# Heavy- and light-chain edits in an antibody Fv against a NIPSNAP domain protein

The target is a NIPSNAP domain-containing protein from Actinomycetota.

Target sequence: MLEMGFFRVREAKVDDLRSWMKEIEDREGEVLETFRNEGTRHERAFLLEGSDGPVLVYVMEVDDPEKARRAYADSKLPIDAEHRRVMGEVLVGGAEAEELLNISARRER

Starting antibody Fv, heavy chain then light chain: VH: QVQLQHSGGGLEQPGGSLRISCAASGFTSSNNEESWVRQAPGKGLQWVSTIDDFLGILHYADSVRGRFTVSRDTSKNMVYLQMNSLRVEDTALYYCVKEEFGNDFWGQGTLVTVSS VL: DIQMTQSPATLSVSPGETVTLSCRASQSVGSGVAWYRHKAGQAPMILVSGASNRGSGAPARFSGSGYGTEFTLTITSLQSEDFAVYYCLQTFRFKHTFGQGTKVEVK

The two are predicted to dock like this:
Amino acid sequence: MLEMGFFRVREAKVDDLRSWMKEIEDREGEVLETFRNEGTRHERAFLLEGSDGPVLVYVMEVDDPEKARRAYADSKLPIDAEHRRVMGEVLVGGAEAEELLNISARRER
Amino acid sequence: QVQLQHSGGGLEQPGGSLRISCAASGFTSSNNEESWVRQAPGKGLQWVSTIDDFLGILHYADSVRGRFTVSRDTSKNMVYLQMNSLRVEDTALYYCVKEEFGNDFWGQGTLVTVSS
Amino acid sequence: DIQMTQSPATLSVSPGETVTLSCRASQSVGSGVAWYRHKAGQAPMILVSGASNRGSGAPARFSGSGYGTEFTLTITSLQSEDFAVYYCLQTFRFKHTFGQGTKVEVK
């Protein structure tokens, strides 16, 4: 299942966000352990310029969204704790998005 | 049926601590925010805290930051608000609120009284 | 913090009237505004989210509009259950802010 998150970024913290995302990429082994615990198959994040400031767009492919969120919330892995802390510092709000289309070709073979 | 059940309120002295809780049932979506909102006697609604389900990020009103802590017990579908260093101005009816895609669901509220 | 200022503070009206309640944000909040009706002895009820999206349980007589800093809630043909306190809430920031409320009372 694809899960989307839309978050407003504090303008003064945009460079901190970029630095953190680069650090995550360099720590792929720890990220893959998080993915195993969550049932996450793919994660992408985008920064775009919105009319009311910068917006972080998260896209995650997960087996079970509720299980993934609970595993992340309960995680004791250091990278997950750091991620929660950094996101709490750089994000200032949720951004509104209207889903216009949700079509899936197939779920499994 | 979606329901939020409160427990744990009561009377405490300034500087004391209380933990209040909220049990959730009947929810079918995992895309939720969980919030605490309070209303002091004769006053309007005041937002207290939110836990964001997508990123698990905690946010607090400035008046409670450092004193209150939100936590969850996922095995019991419970949300907790640990209130430390209580002040008289924390006296209020406390609601837990669970948001689901433009709708929200409110508990009945739990009264917390702080007086010396 | 973003301040939300509601006006009027109190509105005295008769059943069946149409009323408009106002909410002003201290800075742009886009469409990130919700409206609530709060009757004494009950939990607040969401009427509108996203400035104009009626909540699933909200009666059709409620409608919201606005963007940026100015928002309105319109109630057509007031019913007895509509004599209550109304709140706007900005959700544009995670640190949410309620307005101080507008009391709608029977004339």
């Amino acid at each position: 299942m694809l899960e989307m998150g839309f978050f407003r970024v504090r303008e003064a913290k945009v460079d901190d966000l970029r630095s953190w995302m680069k650090e995550i990429e360099d720590r792929e082994g720890e990220v893959l352990e998080t993915f195993r615990n969550e049932g996450t198959r793919h994660e992408r994040a985008f920064l775009l310029e919105g009319s009311d400031g910068p917006v972080l767009v998260y896209v995650m492919e997960v087996d079970d969204p509720e299980k993934a969120r609970r595993a992340y919330a309960d995680s004791k892995l250091p990278i997950d704790a750091e991620h929660r802390r950094v996101m709490g510092e750089v994000l200032v709000g949720g951004a509104e998005a209207e889903e216009l289309l949700n079509i899936s070709a197939r779920r499994e073979r | 049926q979606v329901q939020l059940q409160h427990s744990g309120g009561g009377l405490e002295q300034p500087g004391g601590s209380l933990r209040i809780s909220c049990a959730a049932s009947g929810f079918t979506s995992s895309n939720n925010e969980e919030s605490w909102v309070r209303q002091a006697p004769g006053k309007g609604l005041q937002w207290v805290s939110t836990i964001d389900d997508f990123l698990g990020i905690l946010h607090y009103a400035d008046s409670v930051r450092g004193r209150f802590t939100v936590s969850r017990d996922t095995s019991k579908n419970m949300v907790y608000l640990q209130m430390n260093s209580l002040r008289v101005e924390d006296t209020a009816l406390y609601y837990c609120v669970k948001e689901e895609f433009g709708n929200d669901f409110w508990g009945q509220g739990t009264l917390v009284t702080v007086s010396s | 913090d973003i301040q939300m200022t509601q006006s009027p503070a109190t509105l005295s009206v008769s059943p069946g009237e149409t009323v408009t309640l106002s909410c002003r944000a201290s800075q742009s909040v886009g469409s990130g505004v919700a409206w609530y009706r709060h009757k004494a002895g009950q939990a607040p009820m969401i009427l509108v989210s996203g400035a104009s999206n009626r909540g699933s349980g909200a009666p059709a007589r409620f409608s919201g509009s606005g963007y940026g800093t100015e928002f309105t809630l319109t109630i057509t043909s007031l019913q007895s259950e509509d004599f209550a306190v109304y709140y706007c809430l900005q959700t544009f920031r995670f640190k949410h802010t309620f307005g101080q409320g507008t009391k709608v009372e029977v004339k």

Everything below, structures and outcomes alike, was computed: a structure prediction model's interface score set each verdict, and no assay was run. Residues are numbered sequentially along each chain.

## Heavy-chain Ile57Glu

In terms of binding the target, heavy-chain Ile57Glu presumably makes the binder far inferior to the incumbent, which here was the starting design, so that design stayed in place. Ile57 sits in CDR-H2, where it packed against target Met87 and Gly88. The model gave no trustworthy placement for the variant, so Glu57's own contacts can't be read. A likely problem is the negative charge, which has little to recommend it beside a greasy methionine.

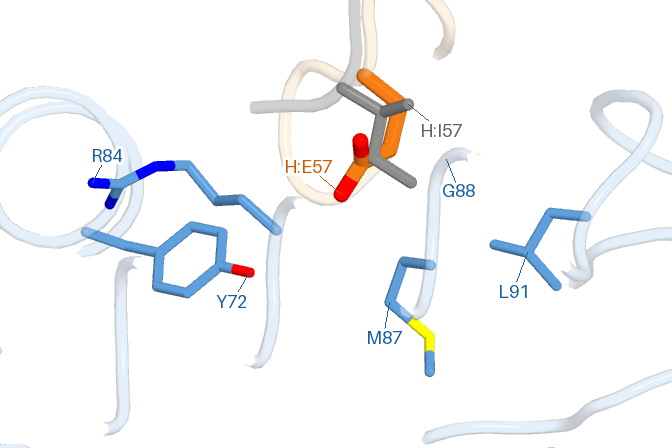
Heavy-chain Ile57Glu near target Tyr72, Arg84, Met87, Gly88 and Leu91, with the old side chain gray, the new one orange and the target's residues blue. Here and below, any dashes link polar atoms that lie close in one sampled model; a bond that most other predictions lack is treated as absent in the text.

## Heavy-chain Asn31Ser and Phe54Gly with light-chain Phe94Trp

This combination of heavy-chain Asn31Ser and Phe54Gly with light-chain Phe94Trp is predicted to reduce affinity for the target by a large margin, and the incumbent was kept. In the incumbent, Asn31 (CDR-H1) hydrogen-bonded to target Arg69. Phe54 (CDR-H2) packed across target Glu3, Met4, Gly5, Phe7, Tyr58 and Met60. Light-chain Phe94 (CDR-L3) packed on Phe7, Leu91, Val92 and Gly93, and shared a backbone-to-backbone hydrogen bond with Val92. The variant's interface was not modelled reliably. Glycine has no side chain to replace Phe54's broad packing, which may have hurt, but three edits came together and none can be blamed alone.

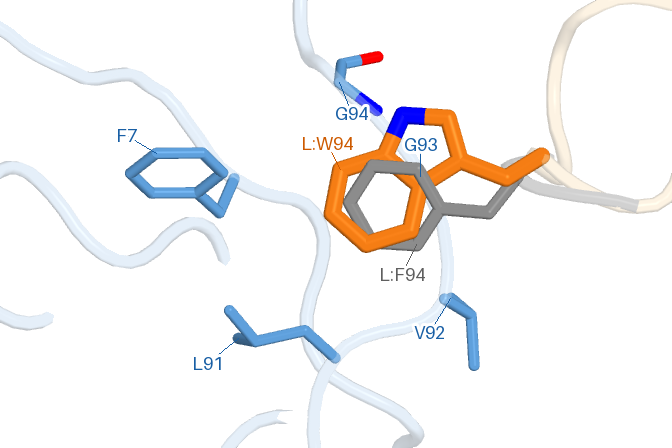
Light-chain Phe94Trp near target Phe7, Leu91, Val92, Gly93 and Gly94.

## Heavy-chain Leu55Glu

The heavy-chain Leu55Glu variant was scored against the incumbent, and its predicted binding was judged much worse. The incumbent stood. Leu55, also in CDR-H2, packed on target Phe7, Tyr58 and Met87. No dependable pose came back for Glu55. The simplest inference is that a charged side chain is a poor match for two aromatic rings and a methionine.

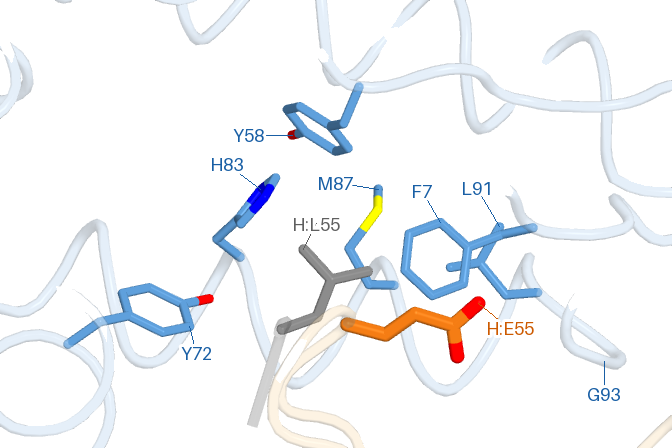
Heavy-chain Leu55Glu, laid onto the earlier design's pose, near target Phe7, Tyr58, Tyr72, His83, Met87, Leu91 and Gly93.

## Light-chain Phe92Tyr and Phe94Leu

Our model suggests that light-chain Phe92Tyr and Phe94Leu together badly hinder recognition of the target, so neither was carried forward. Both residues are in CDR-L3. Phe92 packed on target Arg8 and Asp52, while Phe94 covered Phe7, Leu91, Val92 and Gly93. With the variant's placement uncertain, the new contacts are unknown. Leucine is smaller than phenylalanine and lacks its ring, so Phe94Leu probably gave up some packing, though the pair doesn't show which edit did the damage.

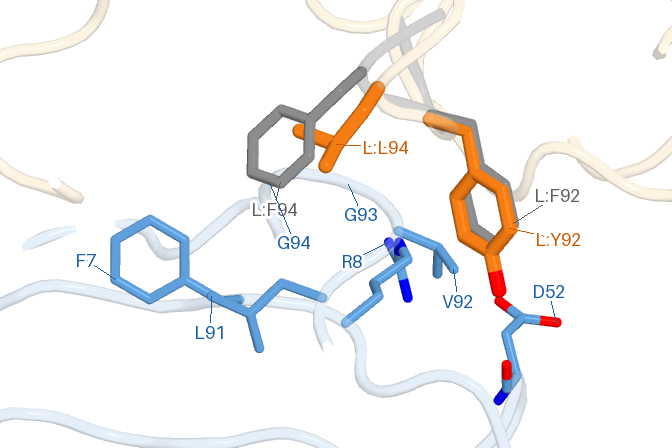
Light-chain Phe92Tyr and Phe94Leu, laid onto the earlier design's pose, near target Phe7, Arg8, Asp52, Leu91, Val92, Gly93 and Gly94.

## Heavy-chain Phe54Tyr with light-chain Gly30Val

For the variant joining heavy-chain Phe54Tyr to light-chain Gly30Val, we'd expect binding to be far weaker than the incumbent's, and the incumbent remained. Phe54 packed on the same six target residues as before, including Met4, Phe7 and Met60. Gly30, in CDR-L1, made only glancing contact with target Asp52. The model could not settle on an interface. Tyrosine adds a polar hydroxyl to a side chain with largely greasy neighbours, which may not suit it, but Gly30Val could equally have contributed.

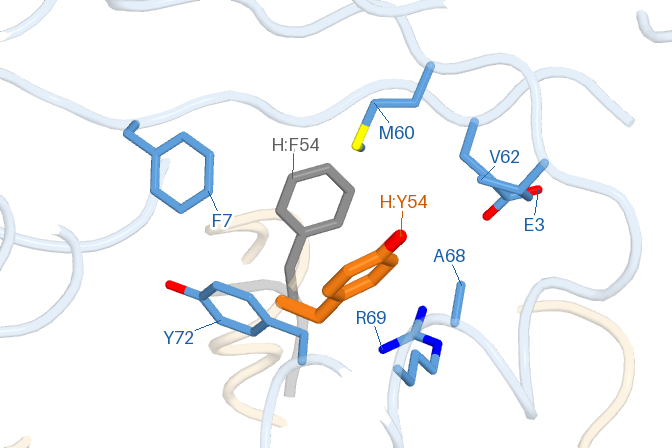
Heavy-chain Phe54Tyr near target Glu3, Phe7, Met60, Val62, Ala68, Arg69 and Tyr72.

## Heavy-chain Ile57Leu

Here's my read on heavy-chain Ile57Leu: probably a large loss in predicted affinity, with the incumbent unchanged. Ile57 still packed on target Met87 and Gly88 before the edit, and afterwards there was no pose worth reading. Leucine is just as greasy and about the same size, so loss of hydrophobicity can't be the reason. The contacts don't explain this one.

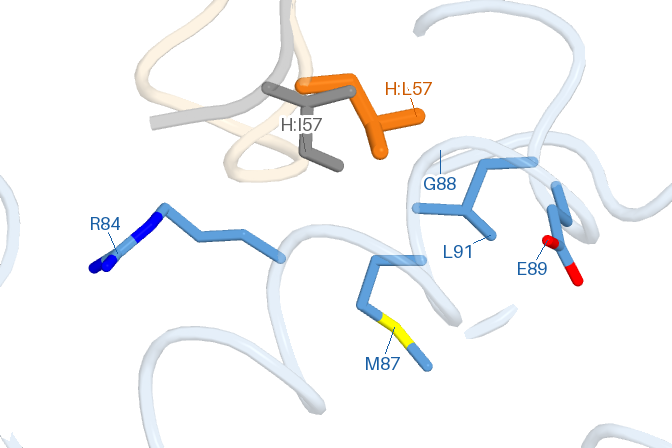
Heavy-chain Ile57Leu, laid onto the earlier design's pose, near target Arg84, Met87, Gly88, Glu89 and Leu91.

## Light-chain Gly30Asp and Arg93His

In terms of binding the target, light-chain Gly30Asp plus Arg93His presumably makes the binder far inferior to the incumbent, which held its place. Gly30 had only a slight contact with target Asp52, and Arg93 (CDR-L3) packed on target Val92. The variant's new contacts could not be modelled with confidence. An added aspartate near target Asp52 puts like charges close together, a plausible cost, but the effect of Arg93His can't be separated from it.

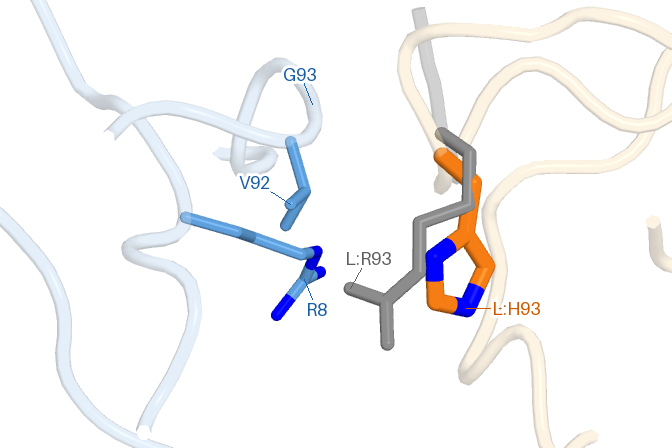
Light-chain Arg93His, laid onto the earlier design's pose, near target Arg8, Val92 and Gly93.

## Light-chain Phe92Leu

The light-chain Phe92Leu substitution is predicted to reduce affinity for the target strongly, and the incumbent survived. This edit tested the position alone. Phe92 packed on target Arg8 and Asp52, and the model offered no firm pose once leucine replaced it. Leucine keeps the greasy character but loses the aromatic ring, so the ring probably matters beside Arg8.

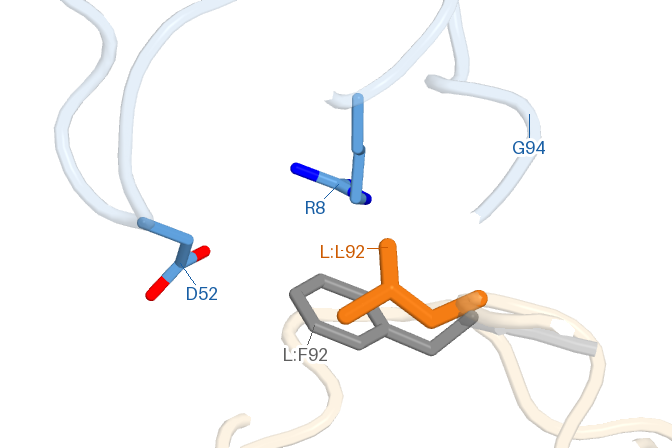
Light-chain Phe92Leu, laid onto the earlier design's pose, near target Arg8, Asp52 and Gly94.

## Heavy-chain Ser30Asp with light-chain Thr91Ser

The variant with heavy-chain Ser30Asp and light-chain Thr91Ser was scored against the incumbent, and its predicted binding was judged worse. The incumbent stayed. Ser30, in CDR-H1, packed on target Glu66 and hydrogen-bonded to Arg69 through both its backbone and its side chain. Thr91 (CDR-L3) only grazed Gly94. The new interface was left unresolved. Aspartate might welcome Arg69 but would probably be repelled by Glu66, and the second edit muddies the reading further.

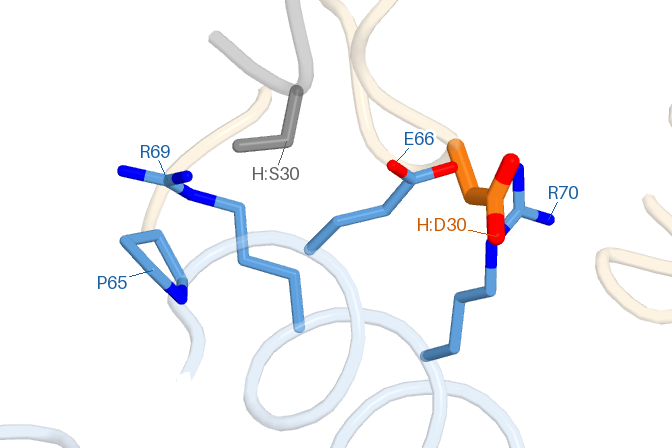
Heavy-chain Ser30Asp, laid onto the earlier design's pose, near target Pro65, Glu66, Arg69 and Arg70.

## Heavy-chain Leu55Phe

Our model suggests that heavy-chain Leu55Phe enhances recognition of the target, and this variant became the incumbent. Leu55 had packed on target Phe7, Tyr58 and Met87. Phe55 kept all three and added His83 and Leu91, while heavy-chain Ser30 gained a hydrogen bond to target Glu3. The larger aromatic side chain probably fills this greasy patch more completely.

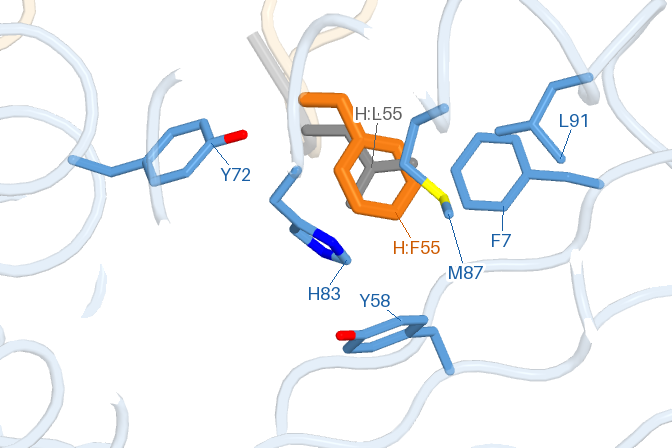
Heavy-chain Leu55Phe near target Phe7, Tyr58, Tyr72, His83, Met87 and Leu91.

## Heavy-chain Asp52Ala with light-chain Phe94Val

For the variant carrying heavy-chain Asp52Ala and light-chain Phe94Val, we'd expect binding to be far weaker than the new incumbent's, so it was dropped. Heavy-chain Asp52 (CDR-H2) packed on target Phe7, and light-chain Phe94 packed on Leu91, Val92 and Gly93. The variant came back without a reliable interface. Both replacements are smaller, so lost packing is a fair guess, but the two effects can't be told apart.

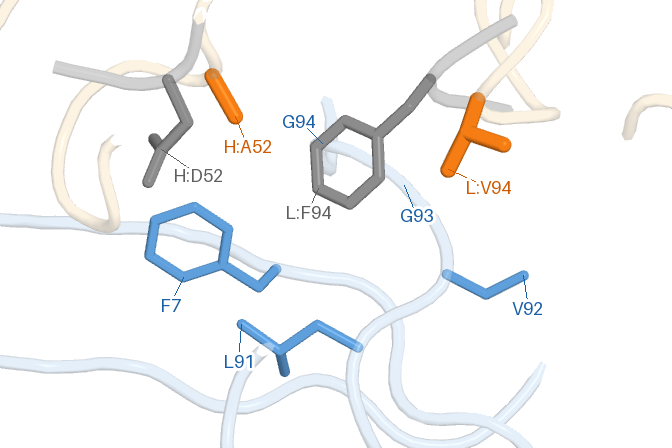
Heavy-chain Asp52Ala and light-chain Phe94Val, laid onto the earlier design's pose, near target Phe7, Leu91, Val92, Gly93 and Gly94.

## Light-chain Ser49His and Phe94Trp

Here's my read on light-chain Ser49His with Phe94Trp: probably a gain in predicted affinity, and the pair became the incumbent. Ser49, a framework residue, had only brushed target Glu96, whereas His49 packed on it and hydrogen-bonded to it. Trp94 packed on Phe7, Leu91, Val92, Gly93 and Gly94, and kept the backbone-to-backbone hydrogen bond with Val92. Heavy-chain Glu33 also gained a hydrogen bond to the backbone of Gly94, while light-chain Phe92 lost its packing on Asp52. The bigger aromatic surface of tryptophan and the new polar contact to Glu96 both look useful, but their shares are unknown.

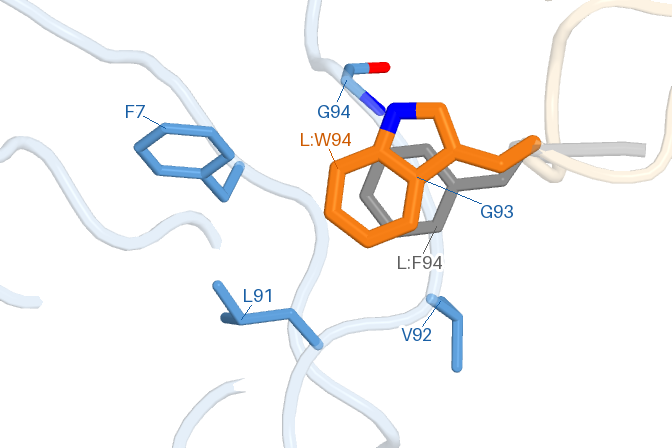
Light-chain Phe94Trp near target Phe7, Leu91, Val92, Gly93 and Gly94.

## Light-chain Thr91Tyr

In terms of binding the target, light-chain Thr91Tyr presumably makes the binder far inferior to the incumbent, which was retained. Thr91 had made slight contact with target Gly94, and Tyr91 instead hydrogen-bonded to Glu96. The modelled pose shifted, though. Heavy-chain Glu33 lost its hydrogen bond to the backbone of Gly94, and light-chain Ser31 lost both its backbone and side-chain hydrogen bonds to Asp52. Tyrosine's bulk probably doesn't fit here without disturbing its neighbours.

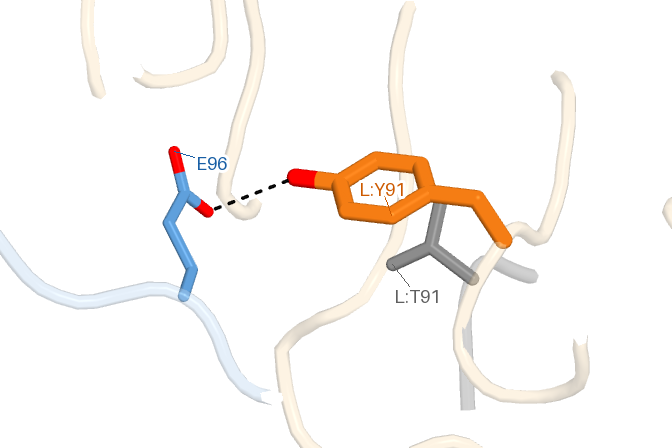
Light-chain Thr91Tyr near target Glu96.

## Heavy-chain Ser30Ile with light-chain Gly32Val and Asn53Arg

The combination of heavy-chain Ser30Ile with light-chain Gly32Val and Asn53Arg is predicted to enhance affinity for the target, and it became the incumbent. Ser30 had packed on target Glu3 and hydrogen-bonded to the backbone of Met4; Ile30 packed on Met4, Phe6 and Glu99. In CDR-L1, Gly32 had no lasting contact, but Val32 packed on Arg8 and Asp52. Arg53, in CDR-L2, touched Glu96 as lightly as Asn53 had. Elsewhere, heavy-chain Asn32 gained a hydrogen bond to Arg69 and heavy-chain Phe101 gained packing on Glu96 and Glu98. Against that, Glu33 lost its bond to Gly94, and Ile57 lost Met87 and Gly88. Extra greasy contact from Ile30 and Val32 may have helped, but the three edits weren't separated.

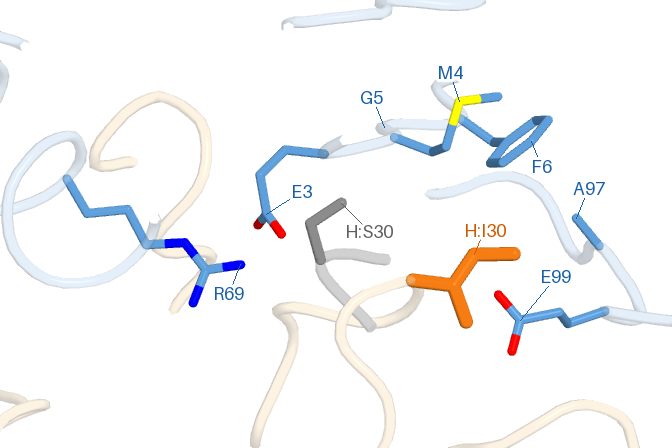
Heavy-chain Ser30Ile near target Glu3, Met4, Gly5, Phe6, Arg69, Ala97 and Glu99.

## Heavy-chain Asp52Glu and Phe101Gln

The variant with heavy-chain Asp52Glu and Phe101Gln was scored against the incumbent, and its predicted binding was judged much worse. The incumbent stayed. Glu52 still packed on target Phe7, as Asp52 had. Phe101, in CDR-H3, had packed on Glu96, Ala97 and Glu98, while Gln101 merely skimmed Glu99. Ile57 regained Met87 and Gly88, but Asn32 lost its hydrogen bond to Arg69. Losing the aromatic packing at position 101 is the more visible change, though Asp52Glu isn't cleared.

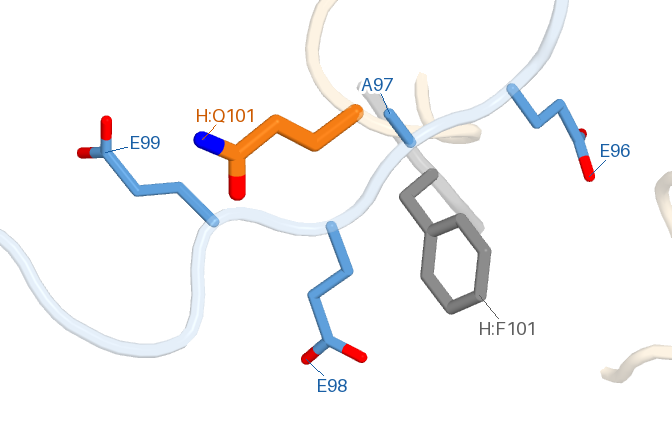
Heavy-chain Phe101Gln near target Glu96, Ala97, Glu98 and Glu99.

## Light-chain Ser31Phe

Our model suggests that light-chain Ser31Phe strongly hinders recognition of the target, leaving the incumbent in place. Ser31 (CDR-L1) had hydrogen-bonded to target Asp52 through both backbone and side chain, whereas Phe31 had only a faint contact there. Light-chain Tyr67 picked up a hydrogen bond to Asp52 and Ile57 regained its packing, but Asn32 lost Arg69, Ile30 lost Phe6 and Val32 lost Asp52. Phenylalanine can't offer a side-chain hydrogen bond to the acid, a likely part of the cost.

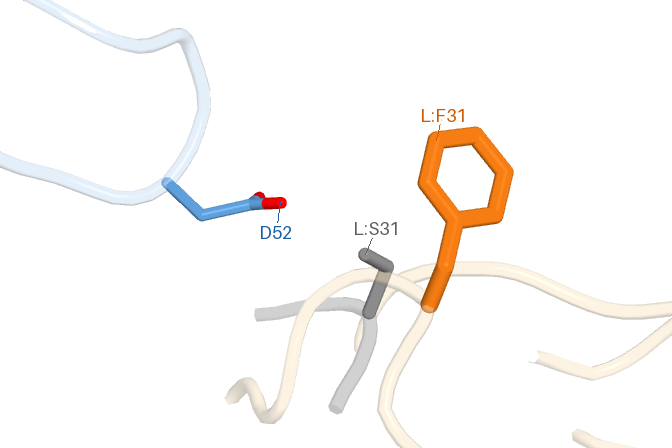
Light-chain Ser31Phe near target Asp52.

## Heavy-chain Asp53Gly with light-chain Ser31Lys

For the variant with heavy-chain Asp53Gly and light-chain Ser31Lys, we'd expect binding to be far weaker than the incumbent's, so it was not adopted. Position 53, in CDR-H2, touched target Arg69 only lightly before and after. Ser31's two hydrogen bonds to Asp52 vanished, and Lys31 held no steady target contact. Asn32 again lost Arg69, and Ile30 swapped Phe6 and Glu99 for Pro65, while Ile57 regained Met87 and Gly88. A positive charge might be expected to suit Asp52, yet no such contact formed; the loss of Ser31's bonds probably hurt, with Asp53Gly a possible contributor.

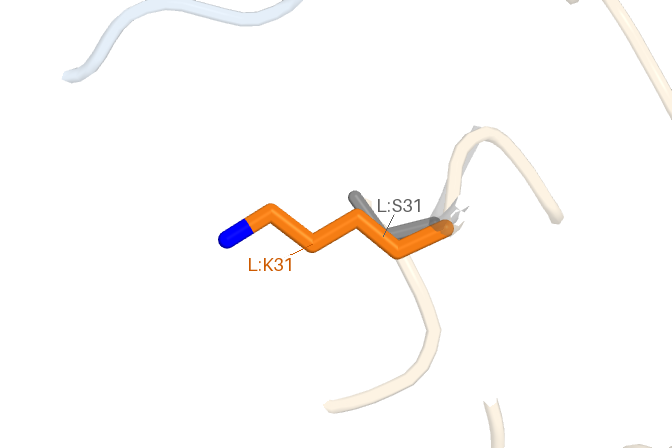
Light-chain Ser31Lys, with the old binder laid onto the new pose and no target residue close enough to be drawn.

## The final design

The best design overall was the incumbent carrying heavy-chain Ser30Ile and Leu55Phe with light-chain Gly32Val, Ser49His, Asn53Arg and Phe94Trp. It is predicted to bind far better than the starting antibody, with a confidently modelled interface.

Final antibody Fv, heavy chain then light chain: VH: QVQLQHSGGGLEQPGGSLRISCAASGFTSINNEESWVRQAPGKGLQWVSTIDDFFGILHYADSVRGRFTVSRDTSKNMVYLQMNSLRVEDTALYYCVKEEFGNDFWGQGTLVTVSS VL: DIQMTQSPATLSVSPGETVTLSCRASQSVGSVVAWYRHKAGQAPMILVHGASRRGSGAPARFSGSGYGTEFTLTITSLQSEDFAVYYCLQTFRWKHTFGQGTKVEVK

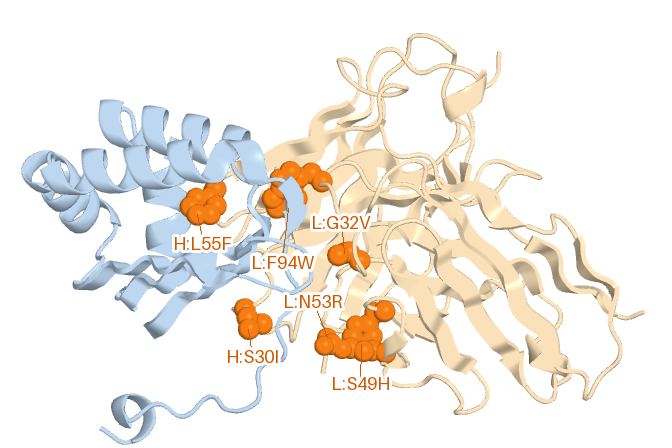
The whole final complex, with the target pale blue, the binder pale orange and the side chains that differ from the start shown as orange spheres.

## What this target wants from a binder

The predictions favor large, greasy side chains from CDR-H2 over the patch formed by target Phe7, Tyr58, Met60, His83, Met87 and Leu91. Heavy-chain position 55 gives the clearest lesson: phenylalanine beat leucine, and glutamate did badly. Phe54 is best left alone, although both edits there came with others. Ile57 also tolerated neither glutamate nor leucine, for reasons its contacts don't settle.

In CDR-L3, keep Phe92, since leucine alone was costly, and favor a broad aromatic at 94. Tryptophan there appeared in one losing combination and one winning one, while leucine and valine appeared only in losing pairs. Leave position 91 small, as tyrosine displaced useful contacts.

Around target Asp52, the predictions favor a small, polar Ser31 on the light chain; phenylalanine failed alone and lysine failed in a pair. Near target Glu96, His49 and heavy-chain Phe101 look worth keeping, with the caution that neither was tested alone. The same doubt covers Ile30 and Val32. Above all, avoid putting acids into the greasy CDR-H2 contact or trimming the aromatics that cover this surface.